Target, large ribosomal subunit protein uL24 from the Terrabacteria group: MMRKIVKGDEVEVIAGRNKGERGTVRKYIVESDRVVIEGVNLVKKHMKQGRARQAGIIEVEAPLHVSNVMLVEPGTDEPTRVGIRKDADGKNERFSKKTGNSIPNPNA

Starting binder: EPMFSYKDLTVEDVLDLLKEDEGKEMEKAYEELGPIKLAEKYQDSDEDFSVAAWILYNIYDHRNQ

In silico complex, binder last:
Amino acid sequence: MMRKIVKGDEVEVIAGRNKGERGTVRKYIVESDRVVIEGVNLVKKHMKQGRARQAGIIEVEAPLHVSNVMLVEPGTDEPTRVGIRKDADGKNERFSKKTGNSIPNPNA
Amino acid sequence: EPMFSYKDLTVEDVLDLLKEDEGKEMEKAYEELGPIKLAEKYQDSDEDFSVAAWILYNIYDHRNQ
């Protein structure tokens, strides 16, 4: 089954504390249907001094469930739901349910 | 304060975010489950555990790109 959101897509968060934020999908976590979005849902943790490392801060994007994001359609720059259909060659492709335009795979 | 990327950390560095006995517990779970299942196991735990497991996943993911 083809996924509606993949690594490299631009997405907008549509629910929760990050609502309205946008970013590029850095990874898709298949096991939990969650995405990590660059610059979105950042978590900071203070690291105490260790044996080989001084004290400091680590910052990392925490994952969001894919139901809380929508794809930002290239060209229109608007959030859209994504469908799957057959192209002219009979292969599966993603399309914008809002505009009907095809959505290219960012990993080509 | 210096800022660290997960790219600069070892597994030991991440486990040191936890109390000694909790870090040893997570280390055993990491050895048994691996980073993907570990992140799933702790995703609903308190912030310290869930964040540590998530950072371990990021380290693994970076190294396997």

Every structure and binding outcome here is a computed prediction, not a measurement.

## Variant 1

Is binding better after mutating the binder's Asp48 to Leu, or not?

Prediction: Not. It is expected to be worse. Helix 4 loses a negative charge, but neither design has a reliable placement on the target, so contacts cannot explain the decline. The starting binder remains the current lead.

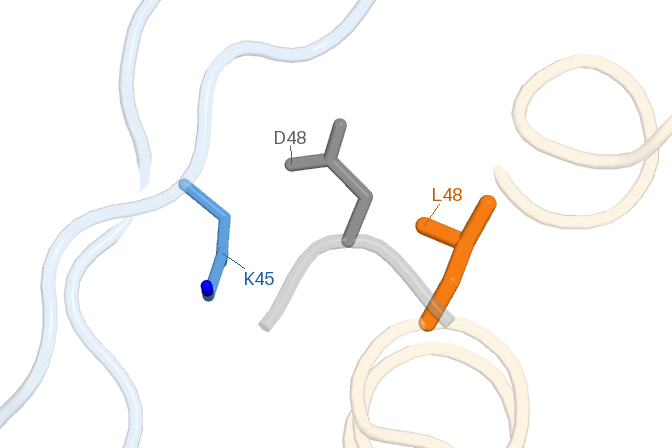
Asp48 to Leu, with the old side chain in gray, the new one in orange and target Lys45 in blue. In every panel, a dashed line is a polar contact in that particular model; the text follows the consensus of the predictions, so the two can differ.

## Variant 2

Would dropping the binder with Phe4 to Val and Val51 to Tyr mean missing a better one?

Prediction: No, drop it; modelled binding declines. A loop residue shrinks and a helix 4 residue grows. With no dependable pose before or after, neither can be singled out.

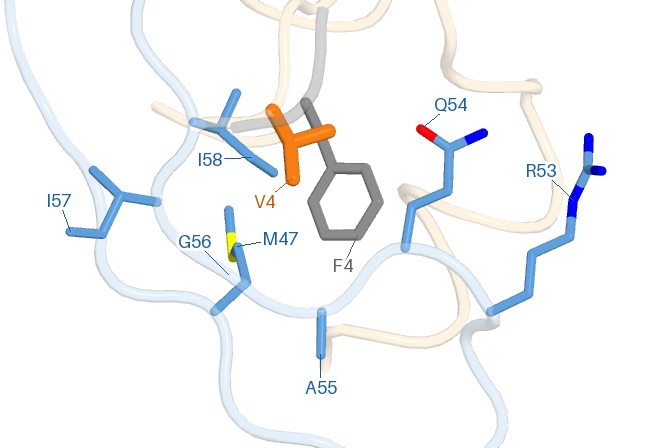
Phe4 to Val, with target Met47 and Arg53 through Ile58.

## Variant 3

Is the variant with Ser5 to Ala and Asp48 to Leu a stronger binder than the current lead?

Prediction: No, it is predicted to be weaker. Leu48 again fares poorly, now paired with a loop mutation, and the pose is still too uncertain to show why.

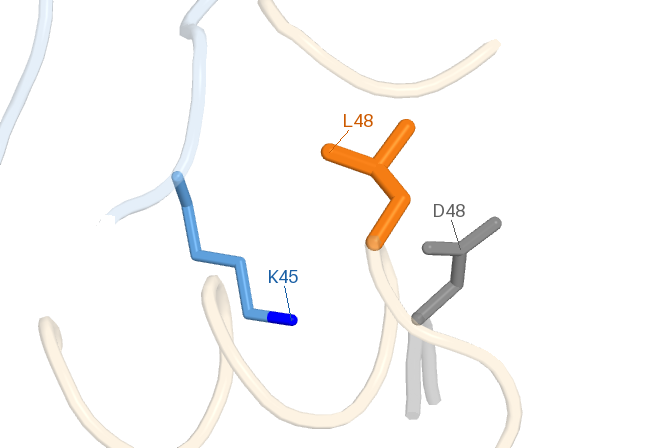
Asp48 to Leu, shown with target Lys45.

## Variant 4

Is binding better after mutating the binder's Phe4 to Gln and Ile36 to Tyr, or not?

Prediction: Not; computed binding is worse. The loop trades an aromatic ring for an amide while helix 3 gains a ring. No trustworthy contacts are available to explain the result.

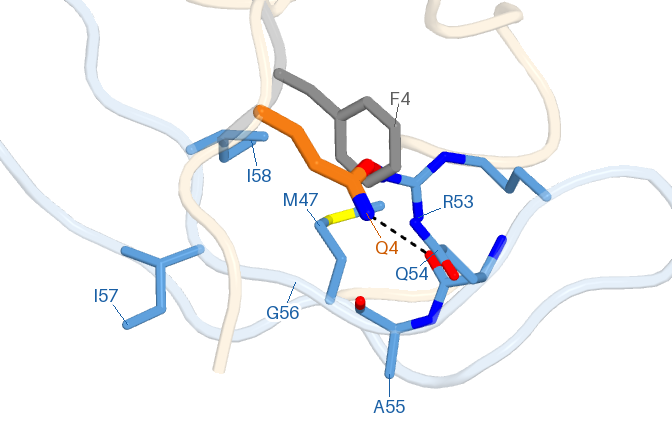
Phe4 to Gln, with target Met47 and Arg53 through Ile58.

## Variant 5

Would leaving out the Glu40 to Leu variant mean missing a better binder?

Prediction: Yes, keep it; it is predicted to bind better. The binder now takes a well-defined pose, with Leu40 on helix 3 resting against target Glu31. Glutamate there would probably repel that acid, whereas leucine can lie along its carbon stem. This variant becomes the current lead.

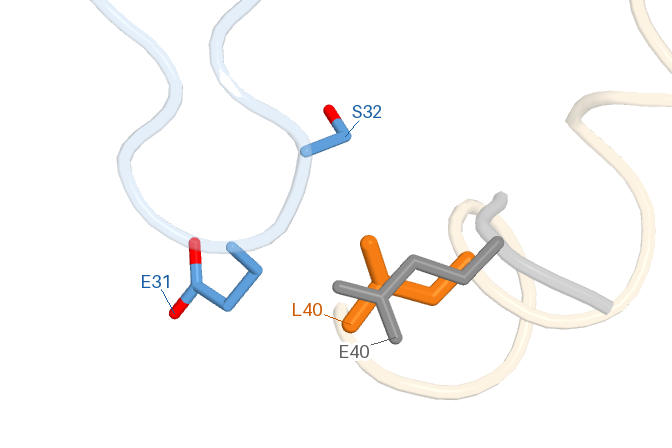
Glu40 to Leu, with target Glu31 and Ser32.

## Variant 6

Is the variant with Phe4 to Ile and Asp13 to Pro a stronger binder than the current lead?

Prediction: Yes, it is modelled as stronger. In the binder's first loop, Phe4 lies along target Arg53 through Gly56. Ile4 instead meets target Met47, Gly56 and Ile57, keeping the backbone hydrogen bond to Ile57. On helix 1, Asp13 touches target Met47 and forms a salt bridge with Arg53, while Pro13 sits against target Arg51 and Ala52.

Target Arg51 also gains packing and a backbone hydrogen bond from binder Glu12, and a salt bridge from Asp16. This may outweigh the losses, which include binder Pro2 against target Ala55 and binder Ile55 against target Ile58. Neither mutation can take sole credit, and both carry forward.

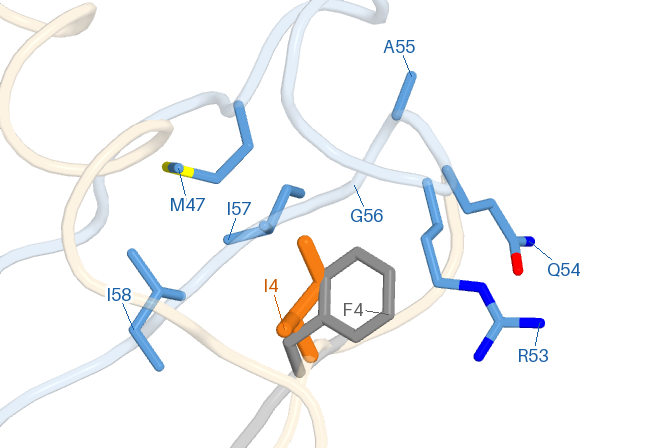
Phe4 to Ile, with target Met47 and Arg53 through Ile58.

## Variant 7

Is binding better after mutating the binder's Pro2 to Glu and Gln43 to Gly, or not?

Prediction: Not. It is expected to be far worse. Glu2 keeps the loop's backbone hydrogen bond to target Ile57 but loses proline's packing against Gln54 and Gly56. On helix 3, glycine cannot replace Gln43's hydrogen bonds to target Ser32 and Arg34.

Binder Glu47 also lets go of target Arg17, and binder Trp54 of target Val60 and Glu61. New contacts from binder Ile55 and Asn58, to target Ile58 and Arg26 respectively, apparently cannot compensate.

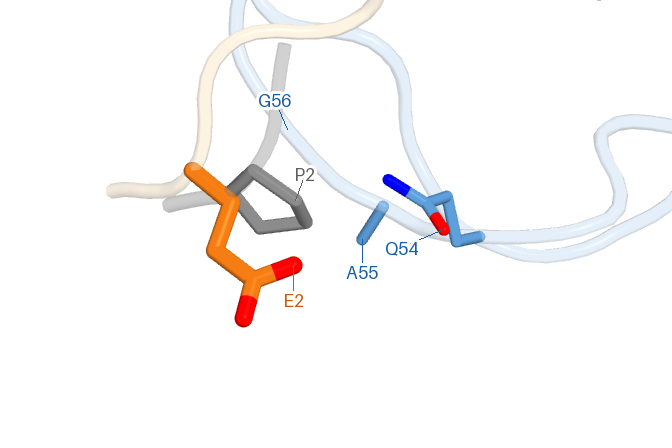
Pro2 to Glu, with target Gln54, Ala55 and Gly56.

## Variant 8

Would dropping the variant with Glu47 to Gln and Val51 to Tyr mean missing a better binder?

Prediction: No, drop it; predicted binding falls sharply. On the current lead's helix 4, Glu47 forms a salt bridge with target Arg17, and Val51 fits against target Val43 and Lys45. The variant has no reliable pose. Lost charge, crowding by tyrosine or both could be responsible.

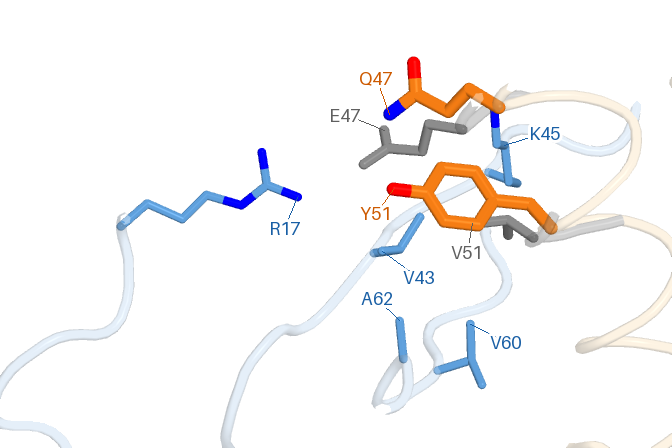
Glu47 to Gln and Val51 to Tyr, with target Arg17, Val43, Lys45, Val60 and Ala62.

## Variant 9

Is the Asp44 to Leu variant a stronger binder than the current lead?

Prediction: No, it is computed to be far weaker. Asp44, in the loop between helices 3 and 4, forms a salt bridge with target Arg34. Leucine cannot, and the binder's placement becomes uncertain. As this is the only mutation, that charge pair looks important.

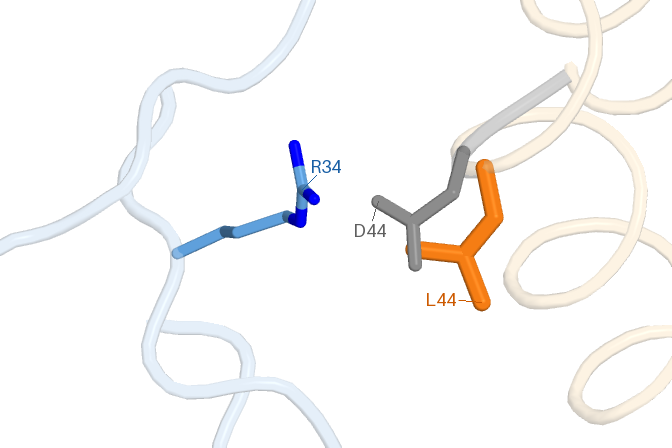
Asp44 to Leu, overlaid on the earlier design's pose, with target Arg34.

## Variant 10

Is binding better after mutating the binder's Asp16 to Glu and Leu40 to Phe, or not?

Prediction: Not; modelled binding is worse. Phe40 still touches target Glu31 and adds Ser32. Glu16, however, loses Asp16's salt bridge to target Arg51, and binder Glu12 and Pro13 lose that arginine too. The longer acid may fit poorly despite its identical charge, though the larger ring could also shift the binder.

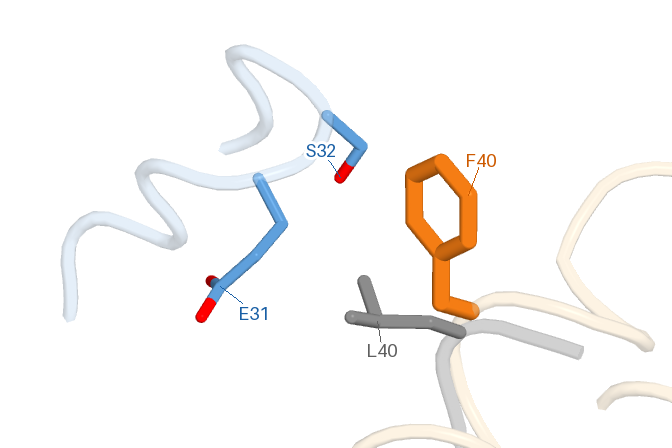
Leu40 to Phe, with target Glu31 and Ser32.

## Variant 11

Would skipping the variant with Leu9 to Glu and Asp16 to Asn mean missing a better binder?

Prediction: No, skip it; expected binding declines steeply. Loop residue Leu9 lies against target Ile58, a nonpolar neighbor ill suited to glutamate, and asparagine lacks the charge that pairs Asp16 with target Arg51. No dependable pose remains, and either mutation could be the cause.

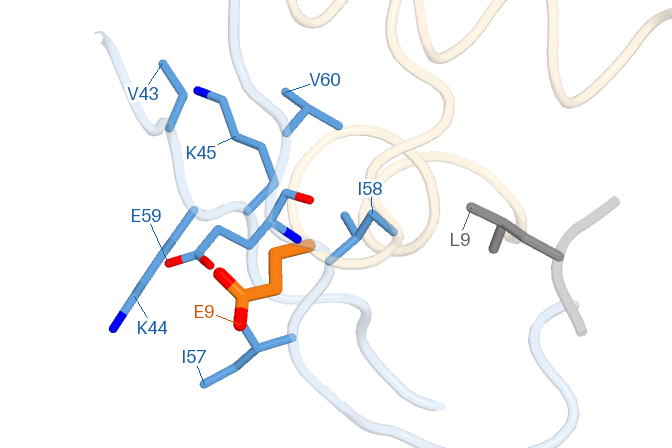
Leu9 to Glu, overlaid on the earlier design's pose, with target Val43 through Lys45 and Ile57 through Val60.

## Variant 12

Is the variant with Ala39 to Phe and Asp61 to Glu a stronger binder than the current lead?

Prediction: Yes, it is predicted to be stronger. Ala39 on helix 3 makes no lasting contact, whereas Phe39 reaches the target's nonpolar Ile29 and Pro63. On helix 4, Asp61 only grazes target Lys27, and the longer Glu61 forms a salt bridge with it.

Either gain might account for the improvement, which comes despite binder Pro2 losing target Gln54 and binder Met3 losing target Glu59. Both mutations join the current lead.

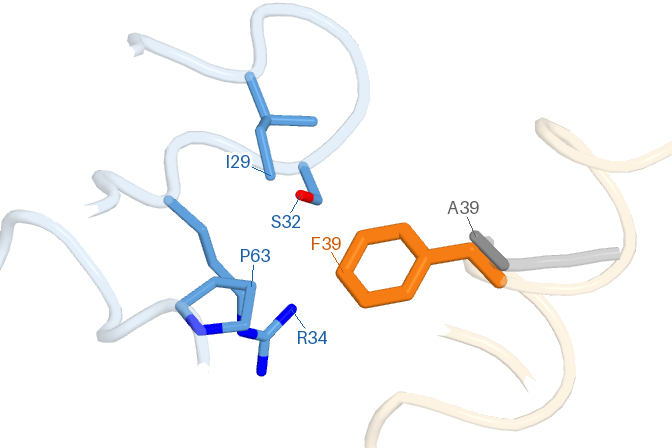
Ala39 to Phe, with target Ile29, Ser32, Arg34 and Pro63.

## Variant 13

Is binding better after mutating the binder's Glu61 to Val, or not?

Prediction: Not better; computed binding is about the same. Valine gives up the salt bridge to target Lys27 and finds no stable partner. That bridge thus seems to add little, suggesting that Phe39 supplies most of the previous gain. The current lead keeps Glu61.

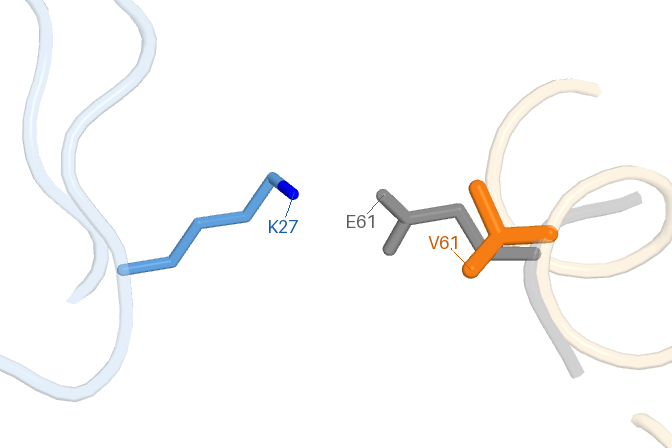
Glu61 to Val, with target Lys27.

## Variant 14

Would dropping the Leu17 to Phe variant mean missing a better binder?

Prediction: No, drop it; modelled binding is far worse. Leu17 on helix 1 nestles against target Lys45 and Met47, and with phenylalanine the pose is no longer reliable. Both side chains are hydrophobic, so the ring's size or shape is the likely problem.

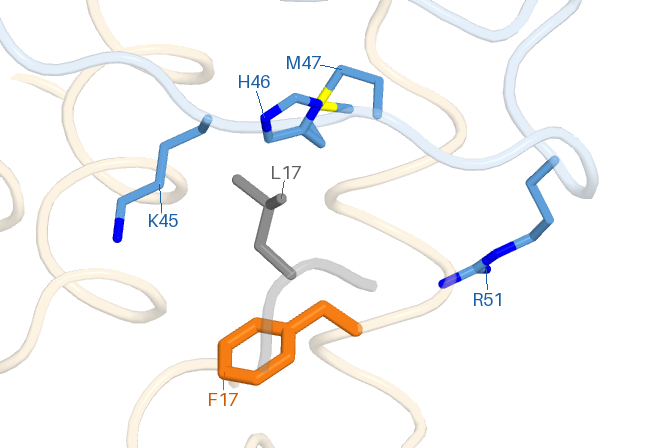
Leu17 to Phe, overlaid on the earlier design's pose, with target Lys45, His46, Met47 and Arg51.

## Variant 15

Is the Asn58 to Leu variant a stronger binder than the current lead?

Prediction: Yes, it is expected to be stronger. Asn58 on helix 4 has no consistent partner, while Leu58 meets target Val60, plausibly shielding nonpolar surface from water.

Binder Glu47 and Trp54 gain packing against target Lys45 and Lys27 respectively. Meanwhile binder Ile4 loses its packing against target Ile57, and binder Tyr6 leaves target Ile58 and Val60. Leu58 carries forward.

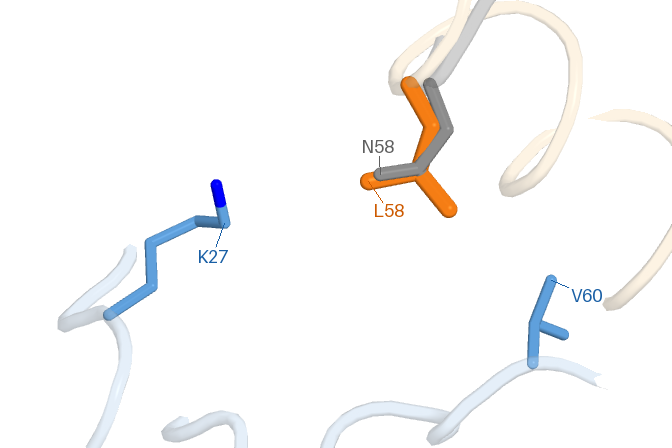
Asn58 to Leu, with target Lys27 and Val60.

## Variant 16

Is binding better after mutating the binder's Leu15 to Val, or not?

Prediction: Not better; predicted binding is essentially unchanged. Either side chain at this helix 1 position only brushes target Arg51. Shifts elsewhere appear to cancel: for example, that arginine gains a salt bridge from binder Glu27 but loses its backbone hydrogen bond with Glu12. The current lead keeps Leu15.

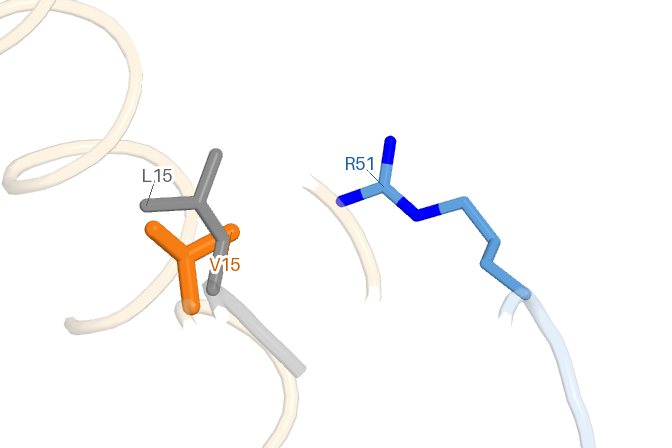
Leu15 to Val, with target Arg51.

## What does this target want from a binder?

Variant 15 ranks best overall and is predicted to bind far better than the start. It carries Phe4 to Ile, Asp13 to Pro, Ala39 to Phe, Glu40 to Leu, Asn58 to Leu and Asp61 to Glu.

Final binder: EPMISYKDLTVEPVLDLLKEDEGKEMEKAYEELGPIKLFLKYQDSDEDFSVAAWILYLIYEHRNQ

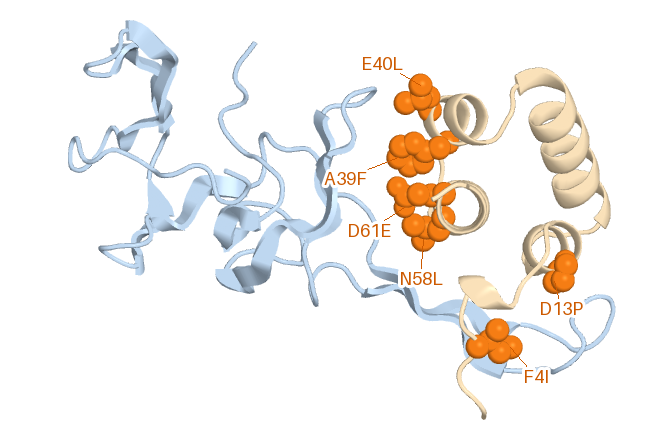
The final complex, with the target in pale blue, the binder in pale orange and side chains that differ from the start as orange spheres.

The predictions favor hydrophobic side chains over the target's strands and neighboring loops. Binder Phe39 covers target Ile29 and Pro63, binder Val51 meets target Val43, and binder Trp54, Ile55 and Leu58 gather around target Val60. Binder Ile4, Leu9 and Leu17 meet target Met47, while the backbones of binder residues 2 and 4 hydrogen bond to target Ile57. Beside target Glu31, leucine is favored over an acid at binder position 40.

They also favor acids facing the target's basic residues: Asp44 for Arg34, Glu47 for Arg17 and Lys45, Asp48 for Lys45, and Asp16 for Arg51. Asp44 has the clearest support, whereas the bridge from binder Glu61 appears dispensable. Around these pairs, binder Gln43 hydrogen bonds to target Ser32 and Arg34, and binder Pro13 rests against target Arg51.

The predictions argue against leucine at binder positions 44 and 48, and phenylalanine at 17. With less certainty, because the mutations come in pairs, they also disfavor glutamate at 2 or 9, glycine at 43, glutamine at 47, tyrosine at 51, and even close substitutes for Asp16.